User: The target is a bacterial heme-binding protein.

Target sequence: MSAGAETPQLTTETIQKVLAAAVAKAREIKVPMGISVVDQGGNLVGFIKMEGTFVHTNHTSYSKAYTAASVRRPTHETGIPPQIATELASTTGGKFTALPGGFPLIADGQVIGAIGVGGGNAEQDMAVARAGAGAVK

Starting minibinder: DDDHGFQDEMEDGMKWGLARKMFVRGYLYNLLVYYSKKTGKTSYFLLRRDKRGNDTIFILKSKKEVKEVIAQ

A model of the two together, with the target as the first chain:
């Protein structure tokens, strides 16, 4: 039925689904996380801080989301050399990070925003971020 | 190992180049240039910020591509 089909957008409903899926994965692996969602421009539009996670995840989850939205790739897939990553971090006022755990949110082949996750090791952060990103239709 | 990969990349005699800020048609651009001795290739990292603070980072392979993005 084509009459009811809509192009997915980064709506409040989508943001809530992304955050819920990420939280569910974090609970499954038993690692509390800070989880950020940003729009296409890297502006924060959603955040959940799970009980028991580190204070730095307020910032680190945002930086990973910002970076994934800005480069339009997972943060572990940029190939950015460490010296460039340092310069980008300085130039962006601390927003950019080369750390794994950021994934773009993709609808119809287009990046509509990004998710960033901190609080675990690299694999755990990526798994939770991937689960959140997978909630986008 | 992620740590092992970082060590190898840093030890390839990598260079990085000019950082340059430009204002063009309401965008702020900052260009970072990196030359890898290991691959002999130059990469271009272009930060574009619009008036609303929306950031895009382009990972580009040539000066031509940089000029094309800025000309848009």
């Amino acid at each position: 039925m084509s009459a009811g089909a809509e192009t997915p957008q980064l709506t409040t409903e989508t943001i809530q689904k992304v955050l819920a899926a990420a939280v569910a994965k974090a609970r499954e692996i038993k690692v509390p996380m800070g989880i950020s969602v940003v729009d296409q421009g890297g502006n924060l539009v959603g955040f959940i801080k799970m009980e028991g996670t580190f204070v730095h995840t307020n910032h680190t989850s945002y930086s990973k989301a910002y970076t994934a939205a800005s480069v339009r790739r997972p943060t572990h897939e940029t190939g950015i050399p460490p010296q460039i990553a340092t310069e980008l971090a300085s130039t962006t006022g601390g927003k950019f990070t080369a750390l794994p755990g950021g994934f773009p949110l993709i609808a119809d082949g287009q990046v509509i925003g990004a998710i960033g996750v901190g609080g675990g090791n690299a694999e755990q952060d990526m798994a939770v971020a991937r689960a959140g990103a997978g909630a986008v239709k | 190992d992620d740590d092992h990969g970082f060590q190898d990349e840093m030890e390839d005699g990598m260079k990085w180049g000019l950082a340059r800020k430009m204002f063009v048609r309401g965008y702020l651009y900052n260009l970072l240039v990196y030359y890898s001795k290991k691959t002999g290739k130059t990469s271009y990292f272009l930060l574009r910020r619009d008036k609303r603070g929306n950031d895009t980072i382009f990972i580009l392979k040539s000066k031509k591509e940089v000029k094309e993005v800025i000309a848009q």

Reply: Every structure and binding outcome discussed here is a computational prediction, not a measurement.

User: What does D55E+F6A do to the binder?

Reply: It is predicted to diminish binding, so the starting design remains the incumbent. Binder D55, on strand 5, pairs its backbone with target G41, and both rests against and hydrogen-bonds to target Y66. Loop residue F6 has no lasting target contact. The mutant cannot be placed reliably; the longer glutamate may fit poorly beside Y66, though F6A could also unsettle the fold.

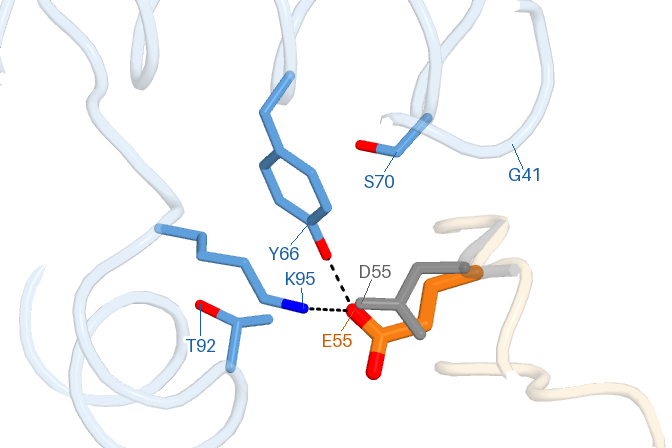
D55E, with the old side chain gray, the new one orange, and target G41, Y66, S70, T92 and K95 blue. These views use one predicted model apiece and draw its polar contacts as dashes; the discussion ignores those that don't recur across predictions.

User: How about L32D+L47G?

Reply: This pair is predicted to diminish binding sharply and is dropped. Binder L32, on strand 3, lies against target I84, E87 and L88, while L47, on strand 4, grazes target Y66, T91 and T92. No dependable pose emerges afterward. Plausibly, aspartate is costly to bury near E87, and glycine weakens the strand.

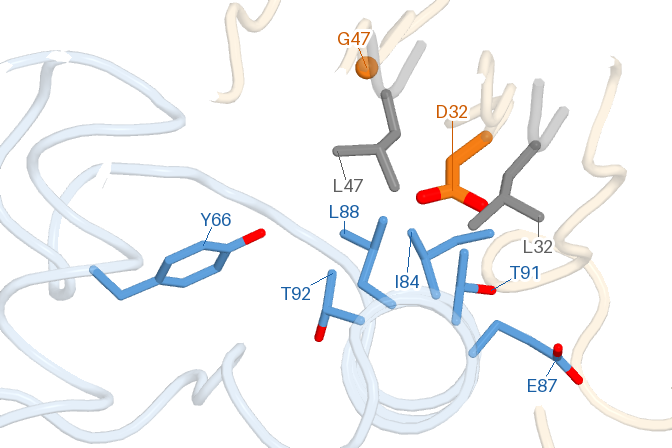
L32D+L47G laid onto the earlier design's pose, with target Y66, I84, E87, L88, T91 and T92.

User: And N30F?

Reply: N30F is predicted to boost binding, making this mutant the incumbent. Old and new side chains both sit against target T91 from strand 3, and the ring may cover the threonine's methyl group better than an amide does. Elsewhere, binder W16 loses contact with target E87.

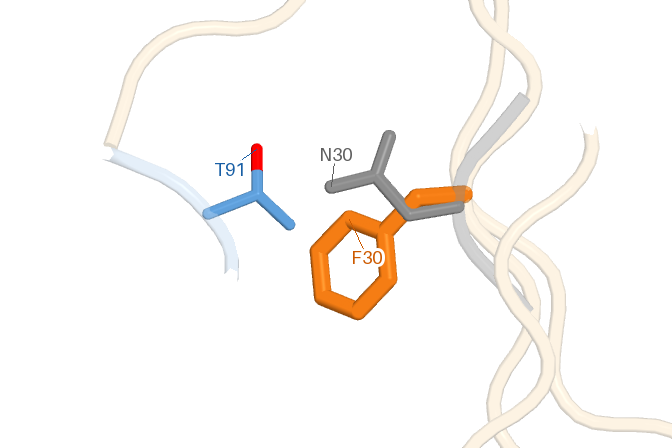
N30F beside target T91.

User: What happens with R49Y?

Reply: Predicted binding diminishes greatly, so R49 stays. This strand 4 arginine hydrogen-bonds to the backbone of target T91, and the mutant has no convincing bound arrangement. A rigid tyrosine probably cannot reproduce the reach of the flexible arginine.

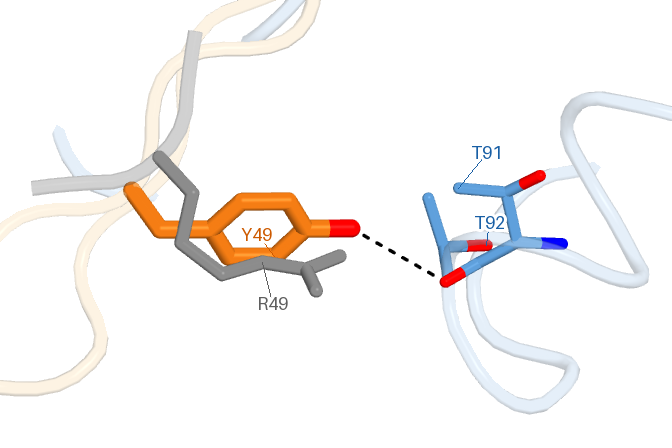
R49Y with target T91 and T92.

User: What about F45Y?

Reply: Binding is predicted to stay about level, and the incumbent keeps F45. Either ring reaches from strand 4 to target I80, P81 and I84. The added hydroxyl seems to offer this nonpolar patch little.

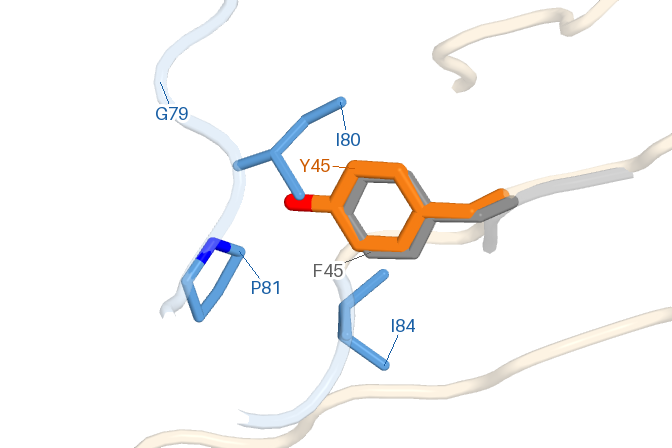
F45Y near target G79, I80, P81 and I84.

User: How does F30Y+L32A fare?

Reply: The mutant is predicted to diminish binding and is set aside. Binder Y30 meets target T91 just as F30 does. A32, however, only brushes target I84, where leucine lies against I84, E87 and L88. That lost packing is the likelier cause, although the edits are not separated.

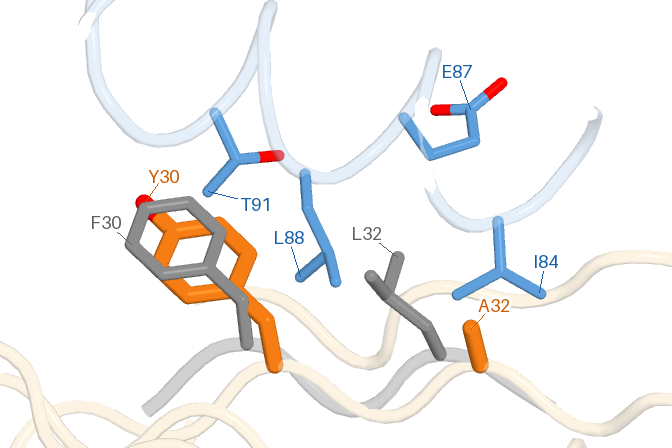
F30Y+L32A with target I84, E87, L88 and T91.

User: What does Y34H do?

Reply: It leaves predicted binding essentially unchanged, so Y34 remains. Histidine preserves the packing of this strand 3 position on target P81 and I84, suggesting that a smaller ring suffices here.

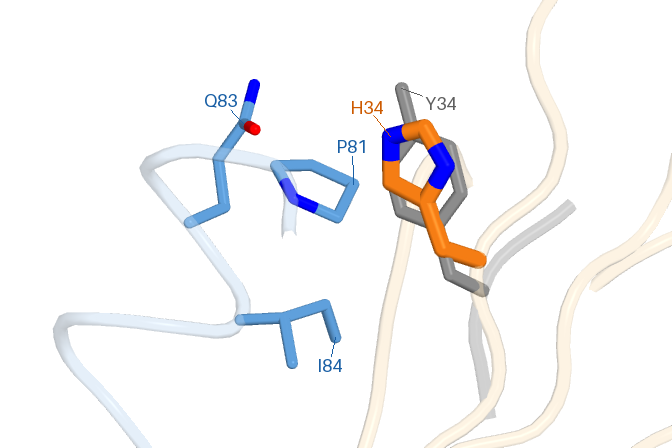
Y34H beside target P81, Q83 and I84.

User: And M14N?

Reply: This edit is predicted to boost binding and joins the incumbent. Neither residue at this strand 2 position touches the target steadily, so direct contacts do not explain it. Elsewhere, binder M10, W16 and L47 gain packing on target Q83, I84 and L88, respectively, perhaps because the sheet settles differently.

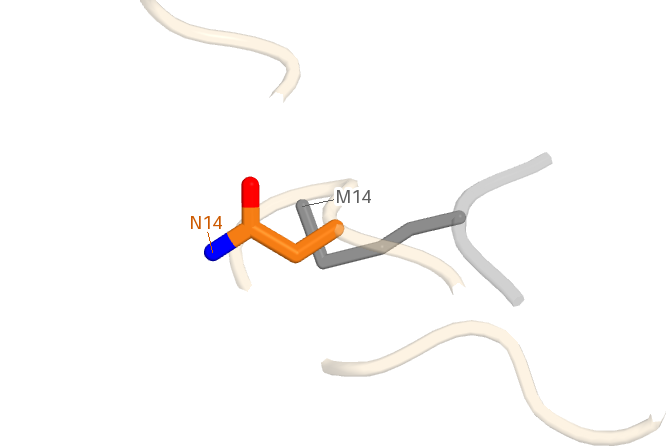
M14N, with no target residue near enough to draw.

User: What comes of Y34H+I59Y?

Reply: Together they are predicted to diminish binding severely, and neither is kept. Binder H34 retains target P81 and I84. On strand 5, Y59 keeps isoleucine's contacts with target R73, T78 and I80, adds V71, and hydrogen-bonds to the T78 backbone. Since Y34H alone is neutral in an earlier incumbent, suspicion falls on I59Y. The added contacts do not explain the loss, though the ring may be too bulky.

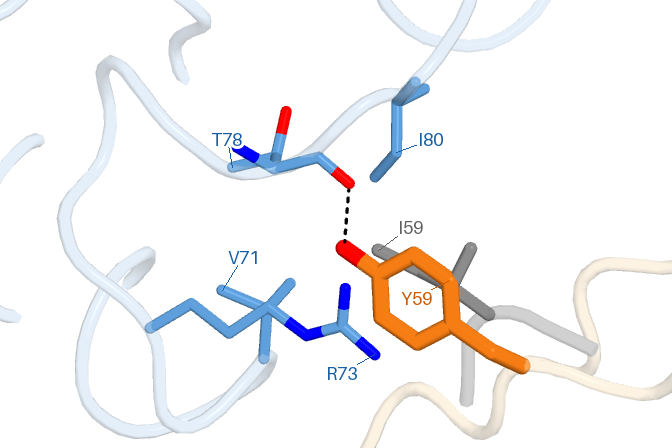
I59Y among target V71, R73, T78 and I80.

User: How about M10Q?

Reply: Little change in binding is predicted, and the incumbent stands. On strand 1, methionine leans on target Q83 while glutamine only skims it, and binder W16 loses target I84. These contacts appear to be dispensable here.

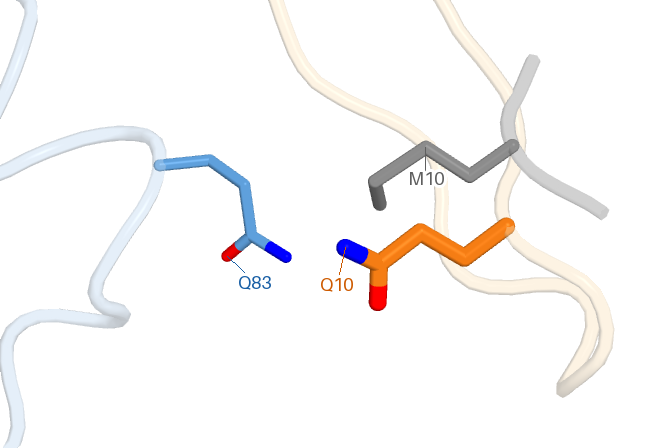
M10Q next to target Q83.

User: What is the effect of D8N+L32F?

Reply: The pair is predicted to boost binding, and both edits carry forward. Binder position 8, on strand 1, has no persistent target contact before or after. F32 meets target I84, E87 and L88, as leucine does. The ring may fill that space more fully, but removing the charge at position 8 could also contribute.

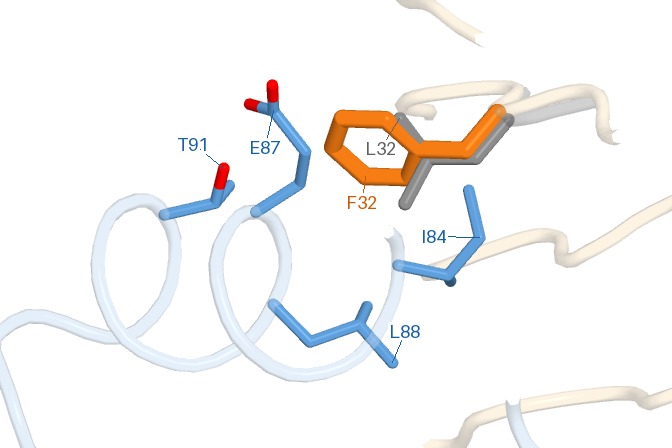
L32F with target I84, E87, L88 and T91.

User: And I59V?

Reply: Predicted binding holds roughly steady, so I59 is retained. Valine still reaches target I80 but gives up R73 and T78, which suggests that a compact, branched side chain against I80 does most of this position's work.

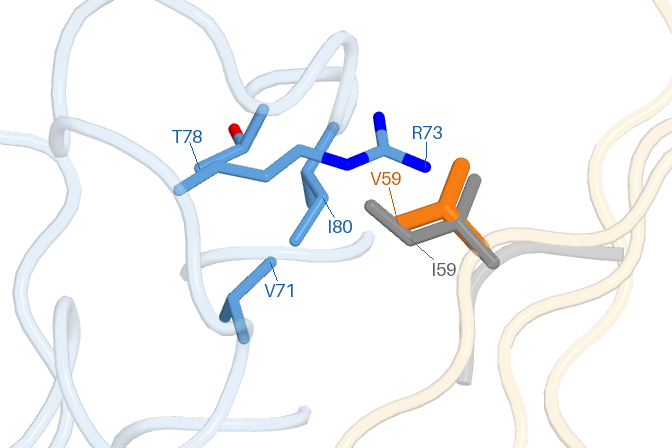
I59V near target V71, R73, T78 and I80.

User: What about M10D+F30Y?

Reply: This mutant is predicted to boost binding and becomes the incumbent. Binder D10 hydrogen-bonds to target Q83, which methionine by now only grazes. Y30 stays against target T91, while binder F32 loses target I84. A carboxylate suits the glutamine's amide, so the new bond is a plausible reason, but neither edit is tested alone.

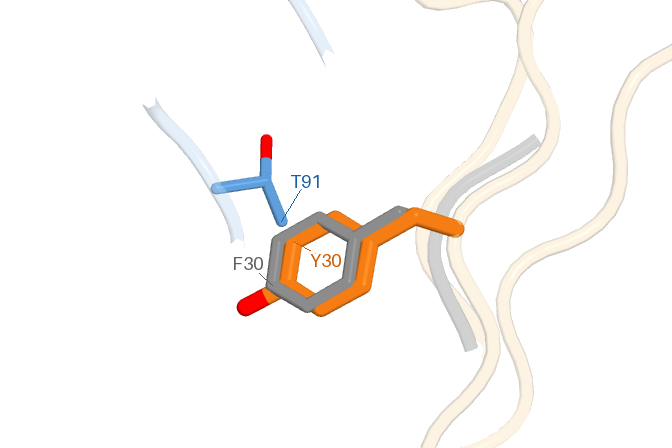
F30Y beside target T91.

User: How does F32Q+I57L turn out?

Reply: It is predicted to diminish binding substantially and is discarded. Binder F32 covers target E87, L88 and T91, whereas Q32 meets I84 and E87. On strand 5, L57 keeps the backbone pairing with target S70 and the contacts with V71, L88 and F96, but trades packing on S70 for a further hydrogen bond. Binder W16 also loses target I84. A polar residue at 32, altered branching at 57, or both may spoil the nonpolar fit.

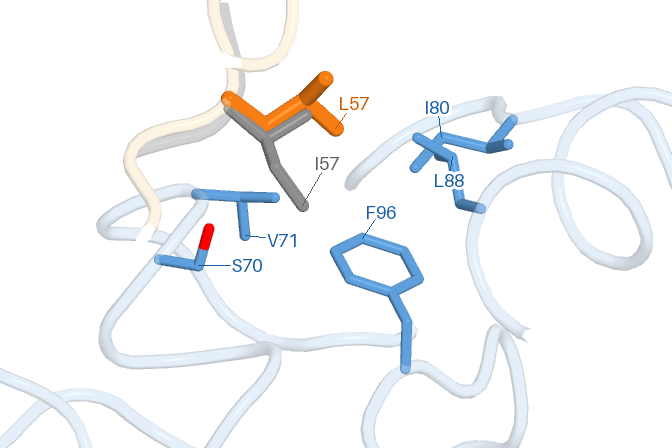
I57L among target S70, V71, I80, L88 and F96.

User: What does F32W+V33L give?

Reply: No appreciable shift in binding is expected, so the incumbent holds. Binder W32 keeps target E87, L88 and T91 and adds I84, while its strand 3 neighbor at 33 hardly reaches I84 as either valine or leucine. There seems to be room for a larger ring, without evident benefit.

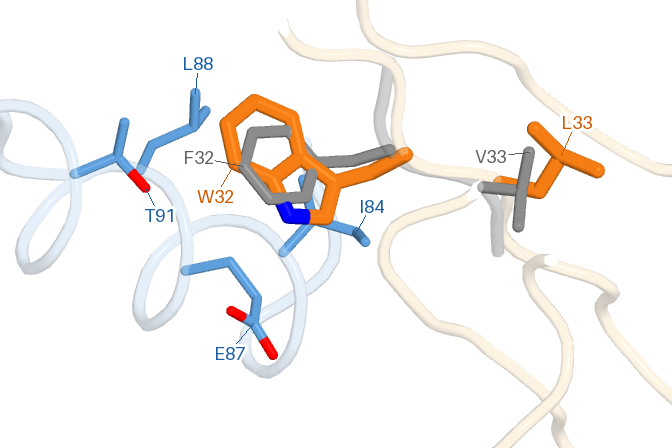
F32W+V33L with target I84, E87, L88 and T91.

User: And I57K?

Reply: I57K is predicted to diminish binding drastically, so isoleucine stays. Binder I57 pairs backbones with target S70 and nestles against S70, V71, L88 and F96; lysine merely brushes S70. Binder N54 also loses target G41, and D55 loses its bond and packing with target Y66. A charge probably cannot settle into this hydrophobic patch, and strand 5 is displaced with it.

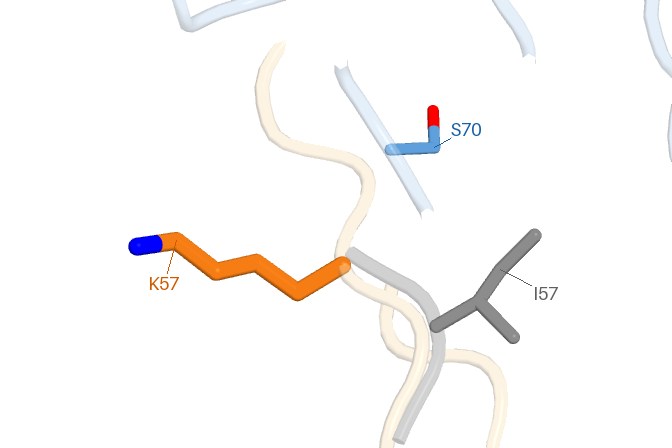
I57K near target S70, with the old binder laid onto the new pose.

User: What happens with Y34F+K63L?

Reply: Modelled binding is much the same, and neither edit is adopted. Binder F34 keeps target P81 and I84 and adds Q83, while W16 regains target E87. Binder position 63, in the helix, makes no stable target contact either way. The hydroxyl of Y34 appears unnecessary.

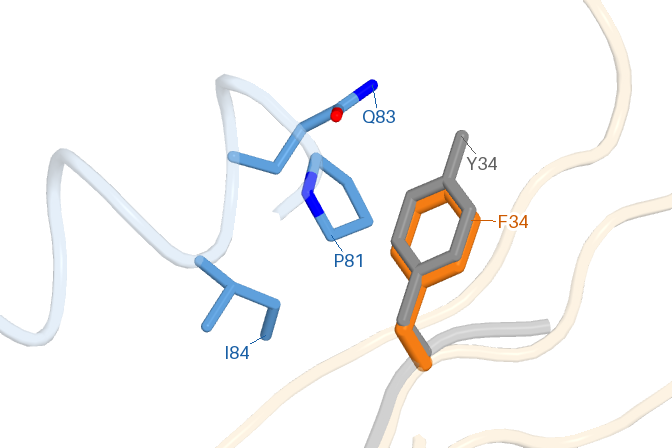
Y34F beside target P81, Q83 and I84.

User: How about W16T+T56Y?

Reply: These edits are predicted to diminish binding, leaving the incumbent in place. On strand 2, W16 spans target Q83 and I84, but threonine reaches only Q83. On strand 5, T56 lightly touches target S70 and R72, whereas tyrosine lies against R72 and hydrogen-bonds to it. Losing the broad indole may outweigh that addition, though either edit could be responsible.

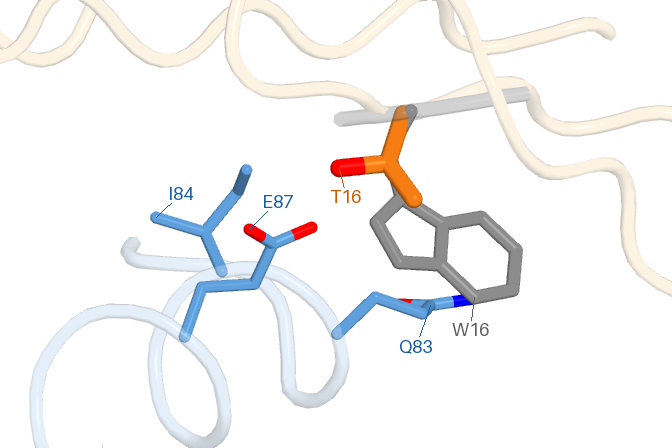
W16T with target Q83, I84 and E87.

User: Which design comes out best, and what does this target want from a binder?

Reply: The best is the incumbent carrying D8N+M10D+M14N+N30Y+L32F, a combination predicted to boost binding greatly over the start.

Final sequence: DDDHGFQNEDEDGNKWGLARKMFVRGYLYYLFVYYSKKTGKTSYFLLRRDKRGNDTIFILKSKKEVKEVIAQ

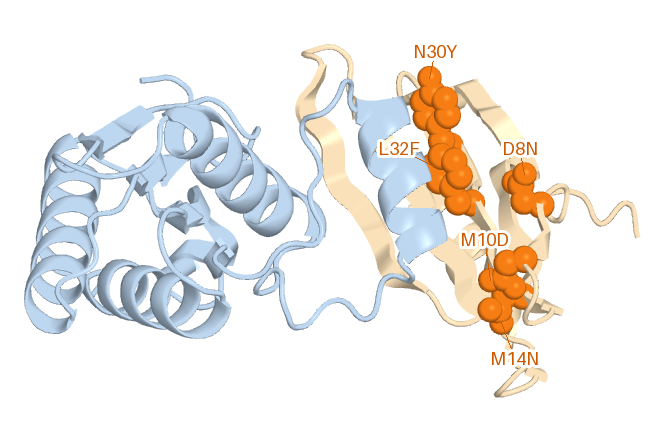
The whole final complex, with the target pale blue, the binder pale orange, and side chains that differ from the start as orange spheres.

The predictions favor a sheet with a largely hydrophobic face, held by hydrogen bonds along strand 5. There, binder I57 pairs with the backbone of target S70 and covers V71, L88 and F96, while binder D55 bonds to target Y66. Binder position 59 suits isoleucine or valine against target I80. On strand 4, L47 rests on target T91 and T92, and R49 bonds to the T91 backbone.

Aromatic side chains are favored across the rest of the binder's face: phenylalanine or tryptophan at 32 against target E87 and L88, phenylalanine or tyrosine at 30 against target T91, and W16 over target Q83 and I84. Binder positions 34 and 45 each accept more than one kind of ring near target P81. The best design also has D10 facing target Q83, and N14, which seems to help indirectly.

The predictions argue against lysine at binder position 57, tyrosine at 49 and probably tyrosine at 59. On the weaker evidence of paired edits, they also disfavor small or polar residues at 32, shrinking W16 or L47, and the seemingly mild D55E and I57L. They appear to reward side chains that match the local shape and polarity, and extra contacts alone do not ensure better predicted binding.